A minibinder against the cell fate regulator YlbF

The surface this binder covers on YlbF, a YheA/YmcA/DUF963 family protein from Proteinivoraceae, is almost entirely helical. It mixes exposed hydrophobic and aromatic side chains with many glutamines and several glutamates.

The target sequence is: MIKEKAIELAKLIKESDEFKAVKSSEARLKLDPQAQDLIKEFQVLQYNILEKQYQGQQPDAEDIKKIQLLESQVGLNLTIKAVMEAQQNFEKLMTDVNETIAEELSK

The starting 94-residue minibinder is: SAARAIMRVFRLAARLGPQTRESIARRFREIIVRAPPEAIDNVLRLLAPFFRPPPGDGDDDDEDNELLRRVAEQVYDSLPEPLQRRLEEILASD

Co-folded model of the target and the binder:
């Protein structure tokens, strides 16, 4: 009975505008090589930062310039912005769902 | 500062979704496993700003900071108990 209601909730969540926007933004990203390349550059930068800290090194001025440049490029990329906004909105929906469940359990 | 710039990168990456956050947490775990004993405290200190991020420029920072805290909690939960205690000591000394 509990599992059956959980399945019904998942179906309703999948029908939401928020979930559809996540799926739509992911599909748009798959068709946008420039956005994909920016995300890959972000990942490479994160790995380099962590690896430098592991080796006891600090980011230098060039690393900071790369961070600022990538941040600017991400802010201008409409596909990446759509992904970020869809993820944020969906996570707000899920927070609201979880809070509603928690409130009902505490009555 | 370099610390603030680093946190901005991770905040932006965290906004891309849960798969990206899991990738960040996995990378932290990989580095911690590889860390030699003399470097372990420095590696654990990389997580401190994820738990207690510096103030940002806008209201959206609170949501981004919550995402980073979740990443740090994922890493913490995956650590052996001695390393969990060491991280707690580092956080308490801030």
């Amino acid at each position: 009975m509990i599992k059956e209601k959980a399945i019904e909730l998942a179906k309703l969540i999948k029908e939401s505008d928020e979930f559809k926007a996540v799926k739509s933004s992911e599909a748009r990203l798959k068709l946008d090589p420039q956005a994909q390349d920016l995300i890959k550059e972000f990942q490479v930068l994160q790995y380099n930062i962590l690896e430098k800290q592991y080796q006891g090194q600090q980011p230098d001025a060039e690393d900071i310039k790369k961070i600022q440049l990538l941040e600017s490029q991400v802010g201008l990329n409409l596909t990446i912005k759509a992904v970020m906004e869809a993820q944020q909105n969906f996570e707000k929906l899920m927070t609201d769902v979880n809070e509603t469940i928690a409130e009902e359990l505490s009555k | 500062s370099a610390a603030r710039a680093i946190m901005r990168v991770f905040r932006l990456a965290a906004r891309l979704g849960p798969q990206t956050r899991e990738s960040i947490a996995r990378r932290f775990r990989e580095i911690i496993v590889r860390a030699p004993p003399e470097a372990i405290d420095n590696v654990l200190r990389l997580l401190a700003p994820f738990f207690r991020p510096p103030p940002g420029d806008g209201d959206d920072d609170d949501e981004d900071n919550e995402l980073l805290r979740r990443v740090a909690e994922q890493v913490y939960d995956s650590l052996p108990e001695p390393l969990q205690r060491r991280l707690e000591e580092i956080l308490a000394s801030d």

Structures and effects on binding alike are computed estimates, not measurements. Initially, binder helix 1 lies across target F42, Q46, I67 and M84, helices 2 and 3 gather around target L50 and Y54, and helix 4 reaches target Q88. Each mutant is made from the current lead, the best binder design up to that point.

F10I replaces a helix 1 ring that rests on target Q46 and L50. For this mutant, we'd expect much weaker binding than the starting design's. It cannot be placed reliably on the target, perhaps because the shorter, branched isoleucine fails to cover the same surface.

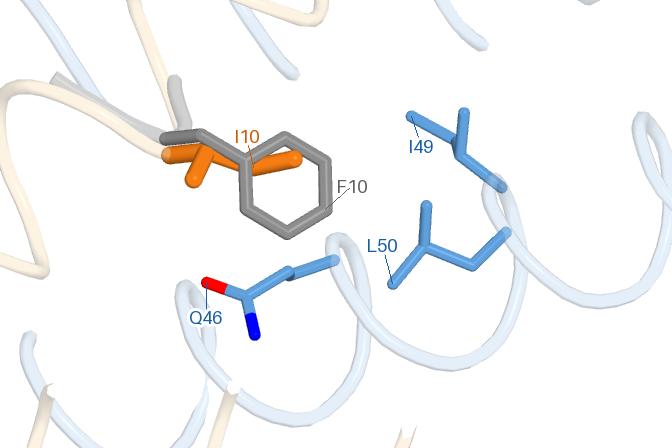
Binder F10I, with the old side chain gray, the new one orange, and target Q46, I49 and L50 blue. In every panel, a dashed line is a polar contact in that particular model; some don't hold up in repeat predictions, and the text doesn't count them.

A5W enlarges a helix 1 alanine that touches target I67. The substitution is predicted to favor binding and is carried forward. The indole spreads over target I64, I67 and Q68, probably burying surface that a methyl group cannot reach. Binder A2 and A39 also pick up target Q58 and Y54, respectively.

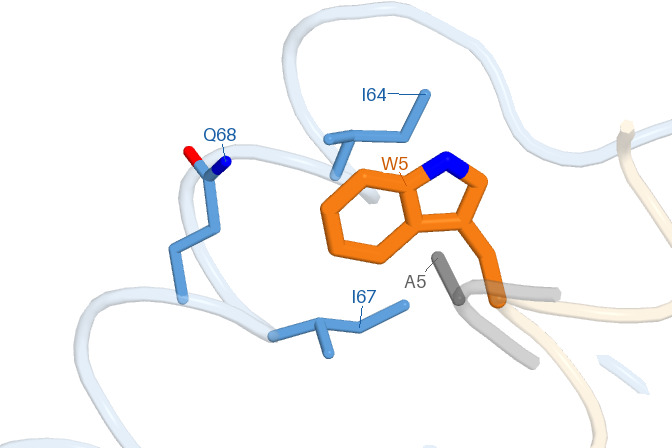
Binder A5W with target I64, I67 and Q68.

F10Y adds a hydroxyl to the ring lying against target Q46 and L50. In the model, this hurts binding badly, and phenylalanine stays. No convincing complex emerges; the hydroxyl may lack room or a partner in these surroundings.

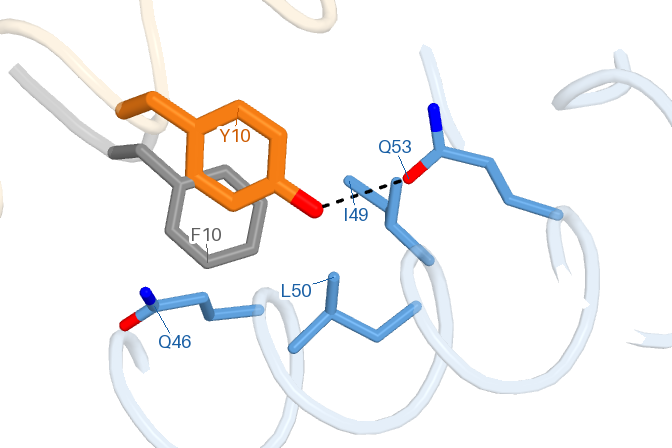
Binder F10Y with target Q46, I49, L50 and Q53.

I6A, A13G and A39R come together. On helix 1, I6 contacts target I49 and P59 and A13 grazes target Q46, while A39 on helix 3 meets target Y54. Predicted affinity increases, and all three are kept. A6 retains only target P59, G13 makes little contact, and R39 lies against target Y54 and hydrogen bonds to its backbone. Binder F10, I24 and L67 gain target I49, Q46 and E91, respectively, while binder P36 leaves Y54. The new hydrogen bond and the repacking could both contribute, but their effects cannot be separated.

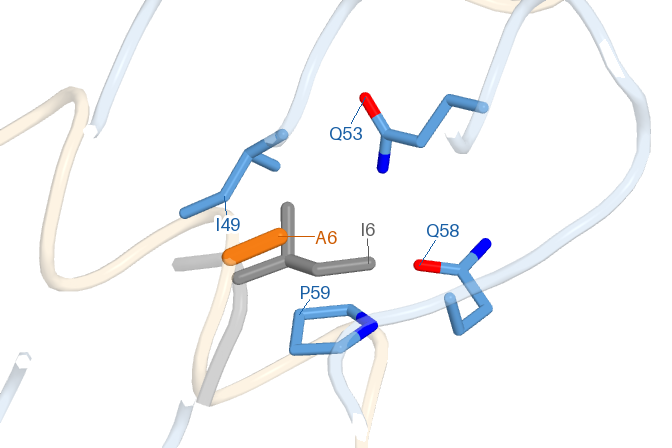
Binder I6A with target I49, Q53, Q58 and P59.

R52N changes a loop arginine that has no lasting contact with the target. The binder is expected to grip about as tightly as the current lead, which stays in place. Asparagine finds no steady partner either, so the charge here seems dispensable.

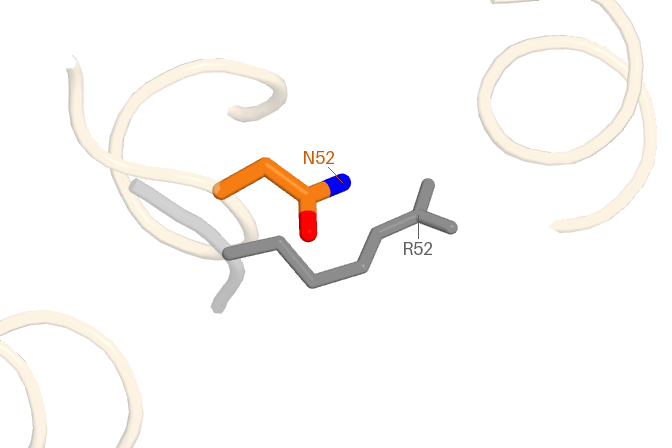
Binder R52N, with no target residue near enough to draw.

R15A truncates a helix 1 arginine lying against target M84. We'd expect binding to be far weaker than the current lead's. Alanine only brushes target M84 and Q87, which suggests that arginine's long aliphatic stem supplies useful packing.

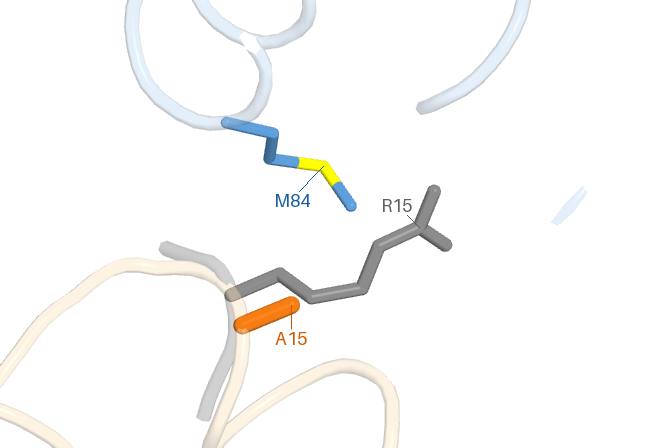
Binder R15A with target M84.

R15H puts an imidazole in place of that same arginine on target M84. This is predicted to disfavor binding strongly, so R15 remains. The binder's placement becomes uncertain, and a compact, mostly neutral ring may lack the necessary reach or charge.

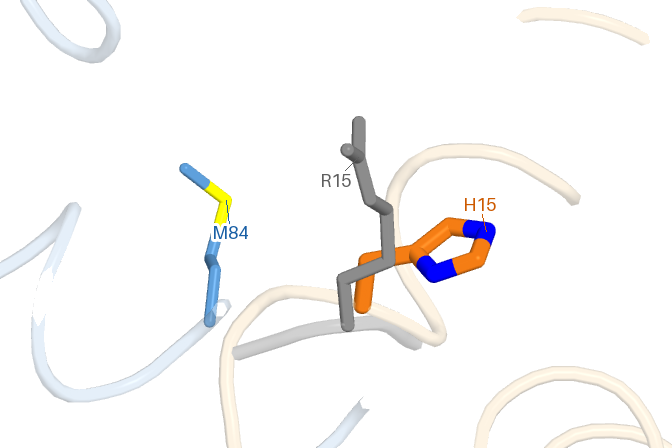
Binder R15H, superimposed on the earlier design's pose, with target M84.

R21K alters a helix 2 arginine that only skims target Q87 in the current lead. The change keeps the charge, yet severely hurts modelled binding and is dropped. There is no dependable bound structure, and so faint a contact does not explain the loss, although R21 does pair with target E91 in the starting design.

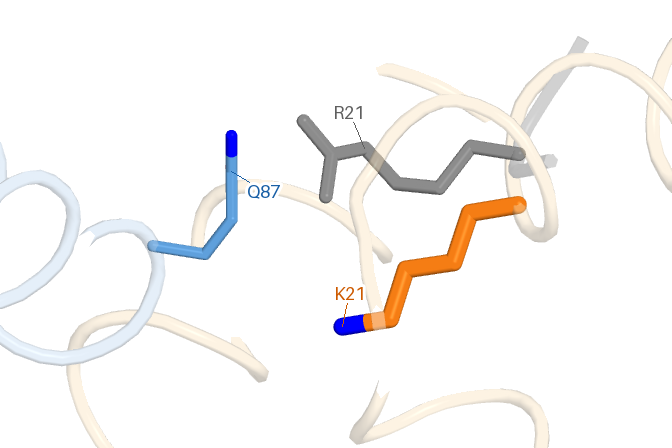
Binder R21K, superimposed on the earlier design's pose, with target Q87.

R8D, G17S and R34N are combined. R8 on helix 1 forms a salt bridge with target E71, loop residue G17 grazes target Q87, and R34 on helix 2 pairs with target E51 while leaning on Y54. Computed affinity falls steeply, and the mutant has no well-defined position. Removing both salt bridges and setting an acid beside target E71 is a plausible cause, though no substitution is tested alone.

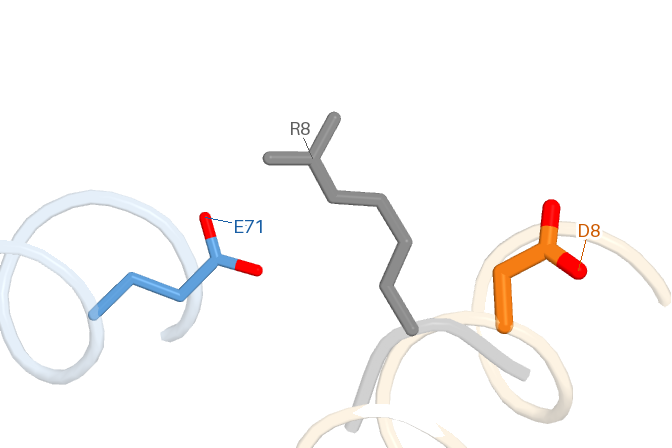
Binder R8D, superimposed on the earlier design's pose, with target E71.

F10Y and R52N return, together with D62A on helix 4. F10 now touches target Q46, I49 and L50, while R52 and D62 have no steady target partners. The binder is predicted to grip more tightly, and this mutant becomes the current lead. Y10 hydrogen bonds to target Q53 and the backbone of L50; N52 and A62 stay unengaged. Since F10Y fared poorly before, context appears to matter. The intervening I6A may have made room for the hydroxyl, but the other changes, including D62A, could also be responsible.

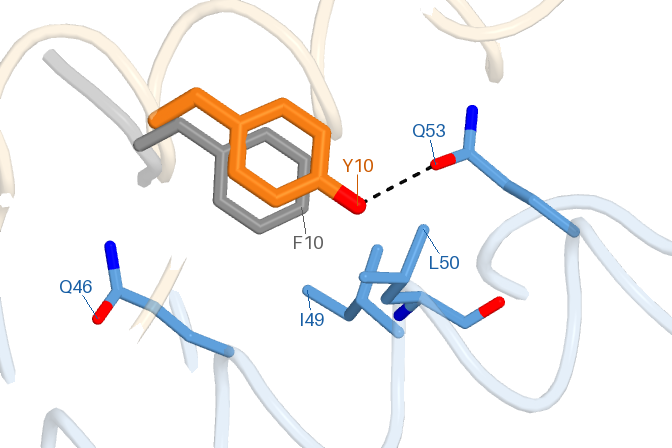
Binder F10Y with target Q46, I49, L50 and Q53.

V9E, E63N and R70Q span two helices. V9 on helix 1 nestles among target F42, Q46, I49 and I67. On helix 4, E63 makes polar contacts with target Q88 and K92, and R70 with target E91 and T95. We'd expect much weaker binding than the current lead's. No reliable complex forms in the model. Burying a carboxylate among hydrophobic residues is probably costly, and the helix 4 substitutions remove salt bridges as well.

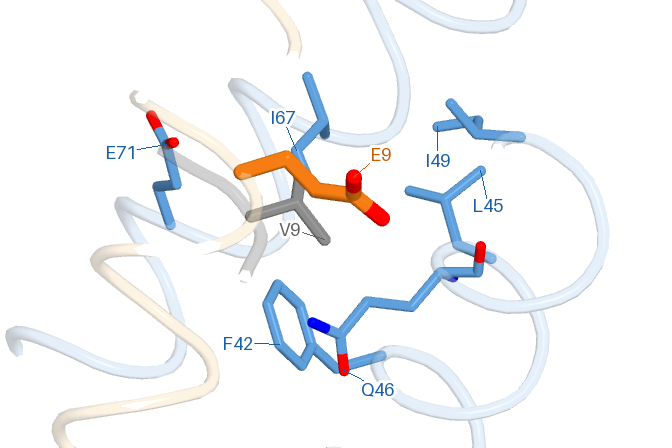
Binder V9E with target F42, L45, Q46, I49, I67 and E71.

A72G removes a helix 4 methyl group that has no regular target contact. Its predicted influence on binding is neutral, and it is not kept. Glycine is likewise unengaged, and a new contact between binder S23 and target Q43 brings no evident benefit.

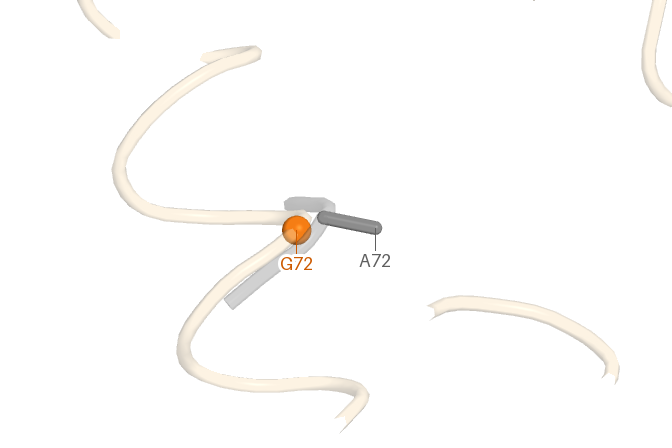
Binder A72G, with no target residue near enough to draw.

R15I comes with T20S and I24A on helix 2. R15 rests on target M84, T20 brushes target I39, Q43 and Q46, and I24 lies against target Q46. The combination greatly hurts predicted binding and leaves the binder without a settled position. Losing R15 fits the earlier results there, and trimming I24 may cost further packing.

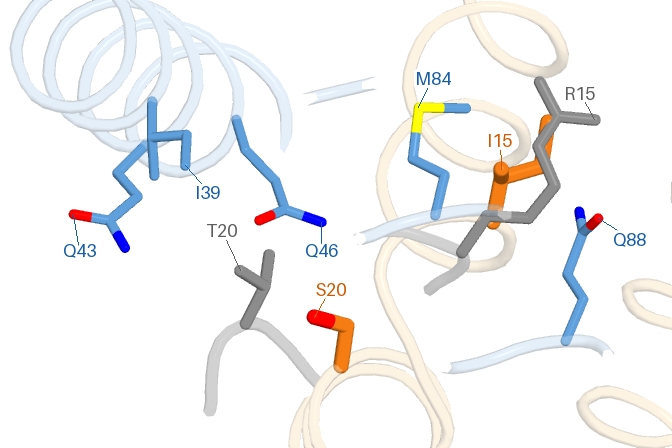
Binder R15I and T20S with target I39, Q43, Q46, M84 and Q88.

R8D is next joined by A35R and L46V. R8 pairs with target E71, loop residue A35 touches target Y54, and L46 on helix 3 meets target Q53. Modelled affinity drops sharply. R35 keeps target Y54 and V46 touches target L50 and Q53, but D8 scarcely reaches E71. Binder N42 gains target Y54, while binder A2, V9 and R15 lose target Q58, I49 and M84, respectively. Repulsion between the two acids may be unseating helix 1.

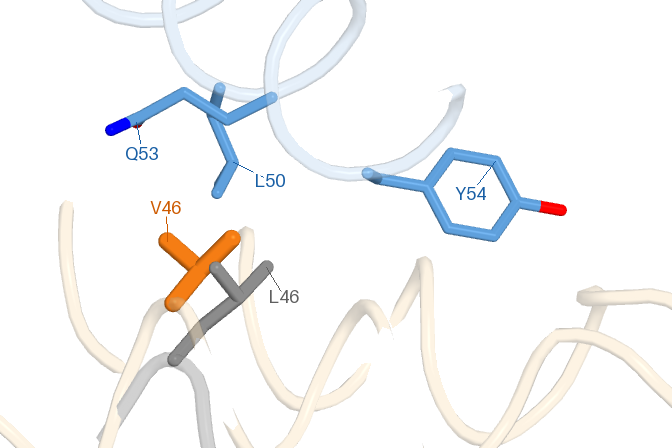
Binder L46V with target L50, Q53 and Y54.

F28E swaps a helix 2 ring on target L50 for an acid. The binder is expected to hold on far more loosely than the current lead. E28 still touches L50, but binder R34 loses target E51 and Y54. A carboxylate is a poor partner for leucine, and it may also draw R34 away from the target.

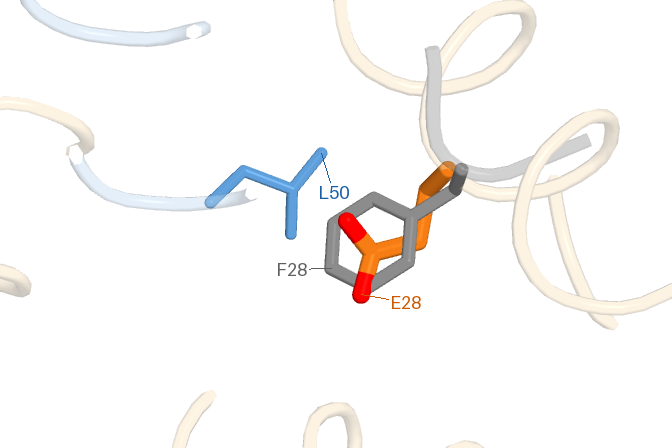
Binder F28E with target L50.

R15I reappears with P36E and E63Y. R15 contacts target M84, loop residue P36 grazes target Y54, and E63 engages target Q88 and K92. Here we'd expect binding far weaker than the current lead's. With no trustworthy complex to inspect, the likely causes are the loss of R15 and of the E63 salt bridge, in unknown proportions.

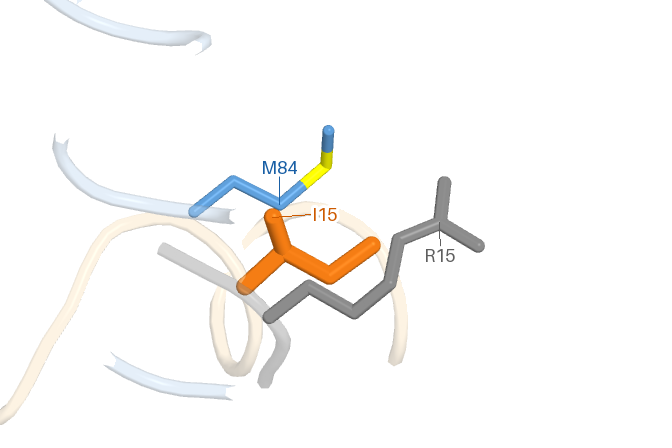
Binder R15I with target M84.

T20S, now alone, takes a methyl group from the threonine that skims target I39, Q43 and Q46. It is predicted to favor binding and joins the current lead. Serine makes no persistent target contact, so the contacts do not explain the gain. The result does suggest that R15I or I24A caused the loss when the three were combined.

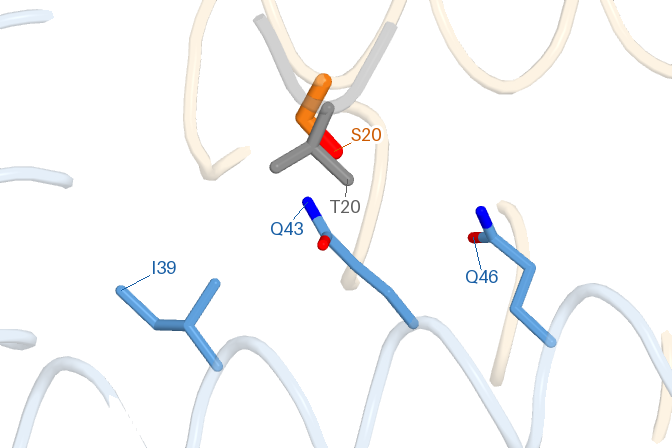
Binder T20S with target I39, Q43 and Q46.

V9F, Y10F and R34H are made together. V9 sits among target F42, Q46, I49 and I67; Y10 rests on target Q46 and L50 and hydrogen bonds to Q53; R34 holds target E51 and Y54. Predicted affinity decreases greatly. F9 additionally reaches target L45 and L70, but F10 loses the hydrogen bond and H34 disengages. The extra packing apparently cannot replace those polar interactions, and F9 may itself crowd the site.

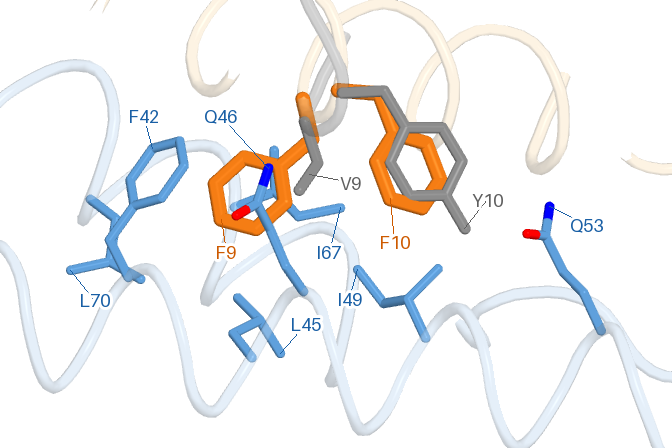
Binder V9F and Y10F with target F42, L45, Q46, I49, Q53, I67 and L70.

The best design overall is the lead produced by T20S, which also carries A5W, I6A, F10Y, A13G, A39R, R52N and D62A. It is predicted to bind far better than the starting design, and its interface is modelled with confidence.

Its sequence is: SAARWAMRVYRLGARLGPQSRESIARRFREIIVRAPPERIDNVLRLLAPFFNPPPGDGDDDAEDNELLRRVAEQVYDSLPEPLQRRLEEILASD

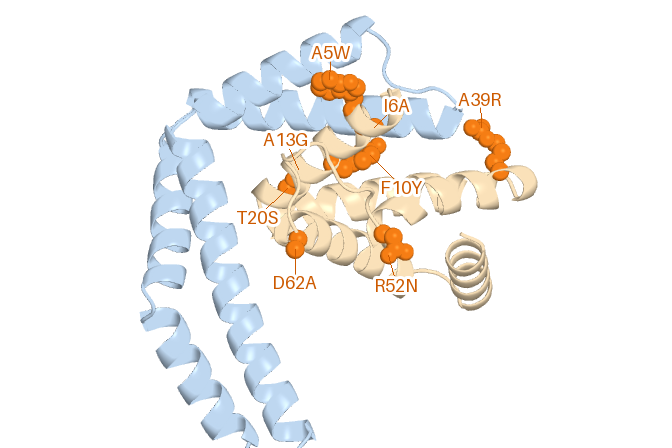
The final complex, with the target pale blue, the binder pale orange, and side chains that differ from the start as orange spheres.

Against this target, the predictions favor a largely hydrophobic face on binder helix 1: tryptophan at 5 over target I64, I67 and Q68, a compact valine at 9, and leucines at 12 and 16 (never varied) on target F42 and M84. Position 10 prefers an aromatic ring, with tyrosine adding a hydrogen bond to target Q53 in a suitable background. Single substitutions support arginine at 15 and 21, facing target M84 and E91, and phenylalanine at 28 on target L50. They also favor serine over threonine at 20.

Combined substitutions point less directly to binder arginines at 8, 34 and 39, serving target E71, E51 and Y54, and to glutamate at 63 beside target Q88. The predictions argue against acids at the hydrophobic contacts or opposite target E71, and against shortening the interface arginines, even to lysine in the case of R21.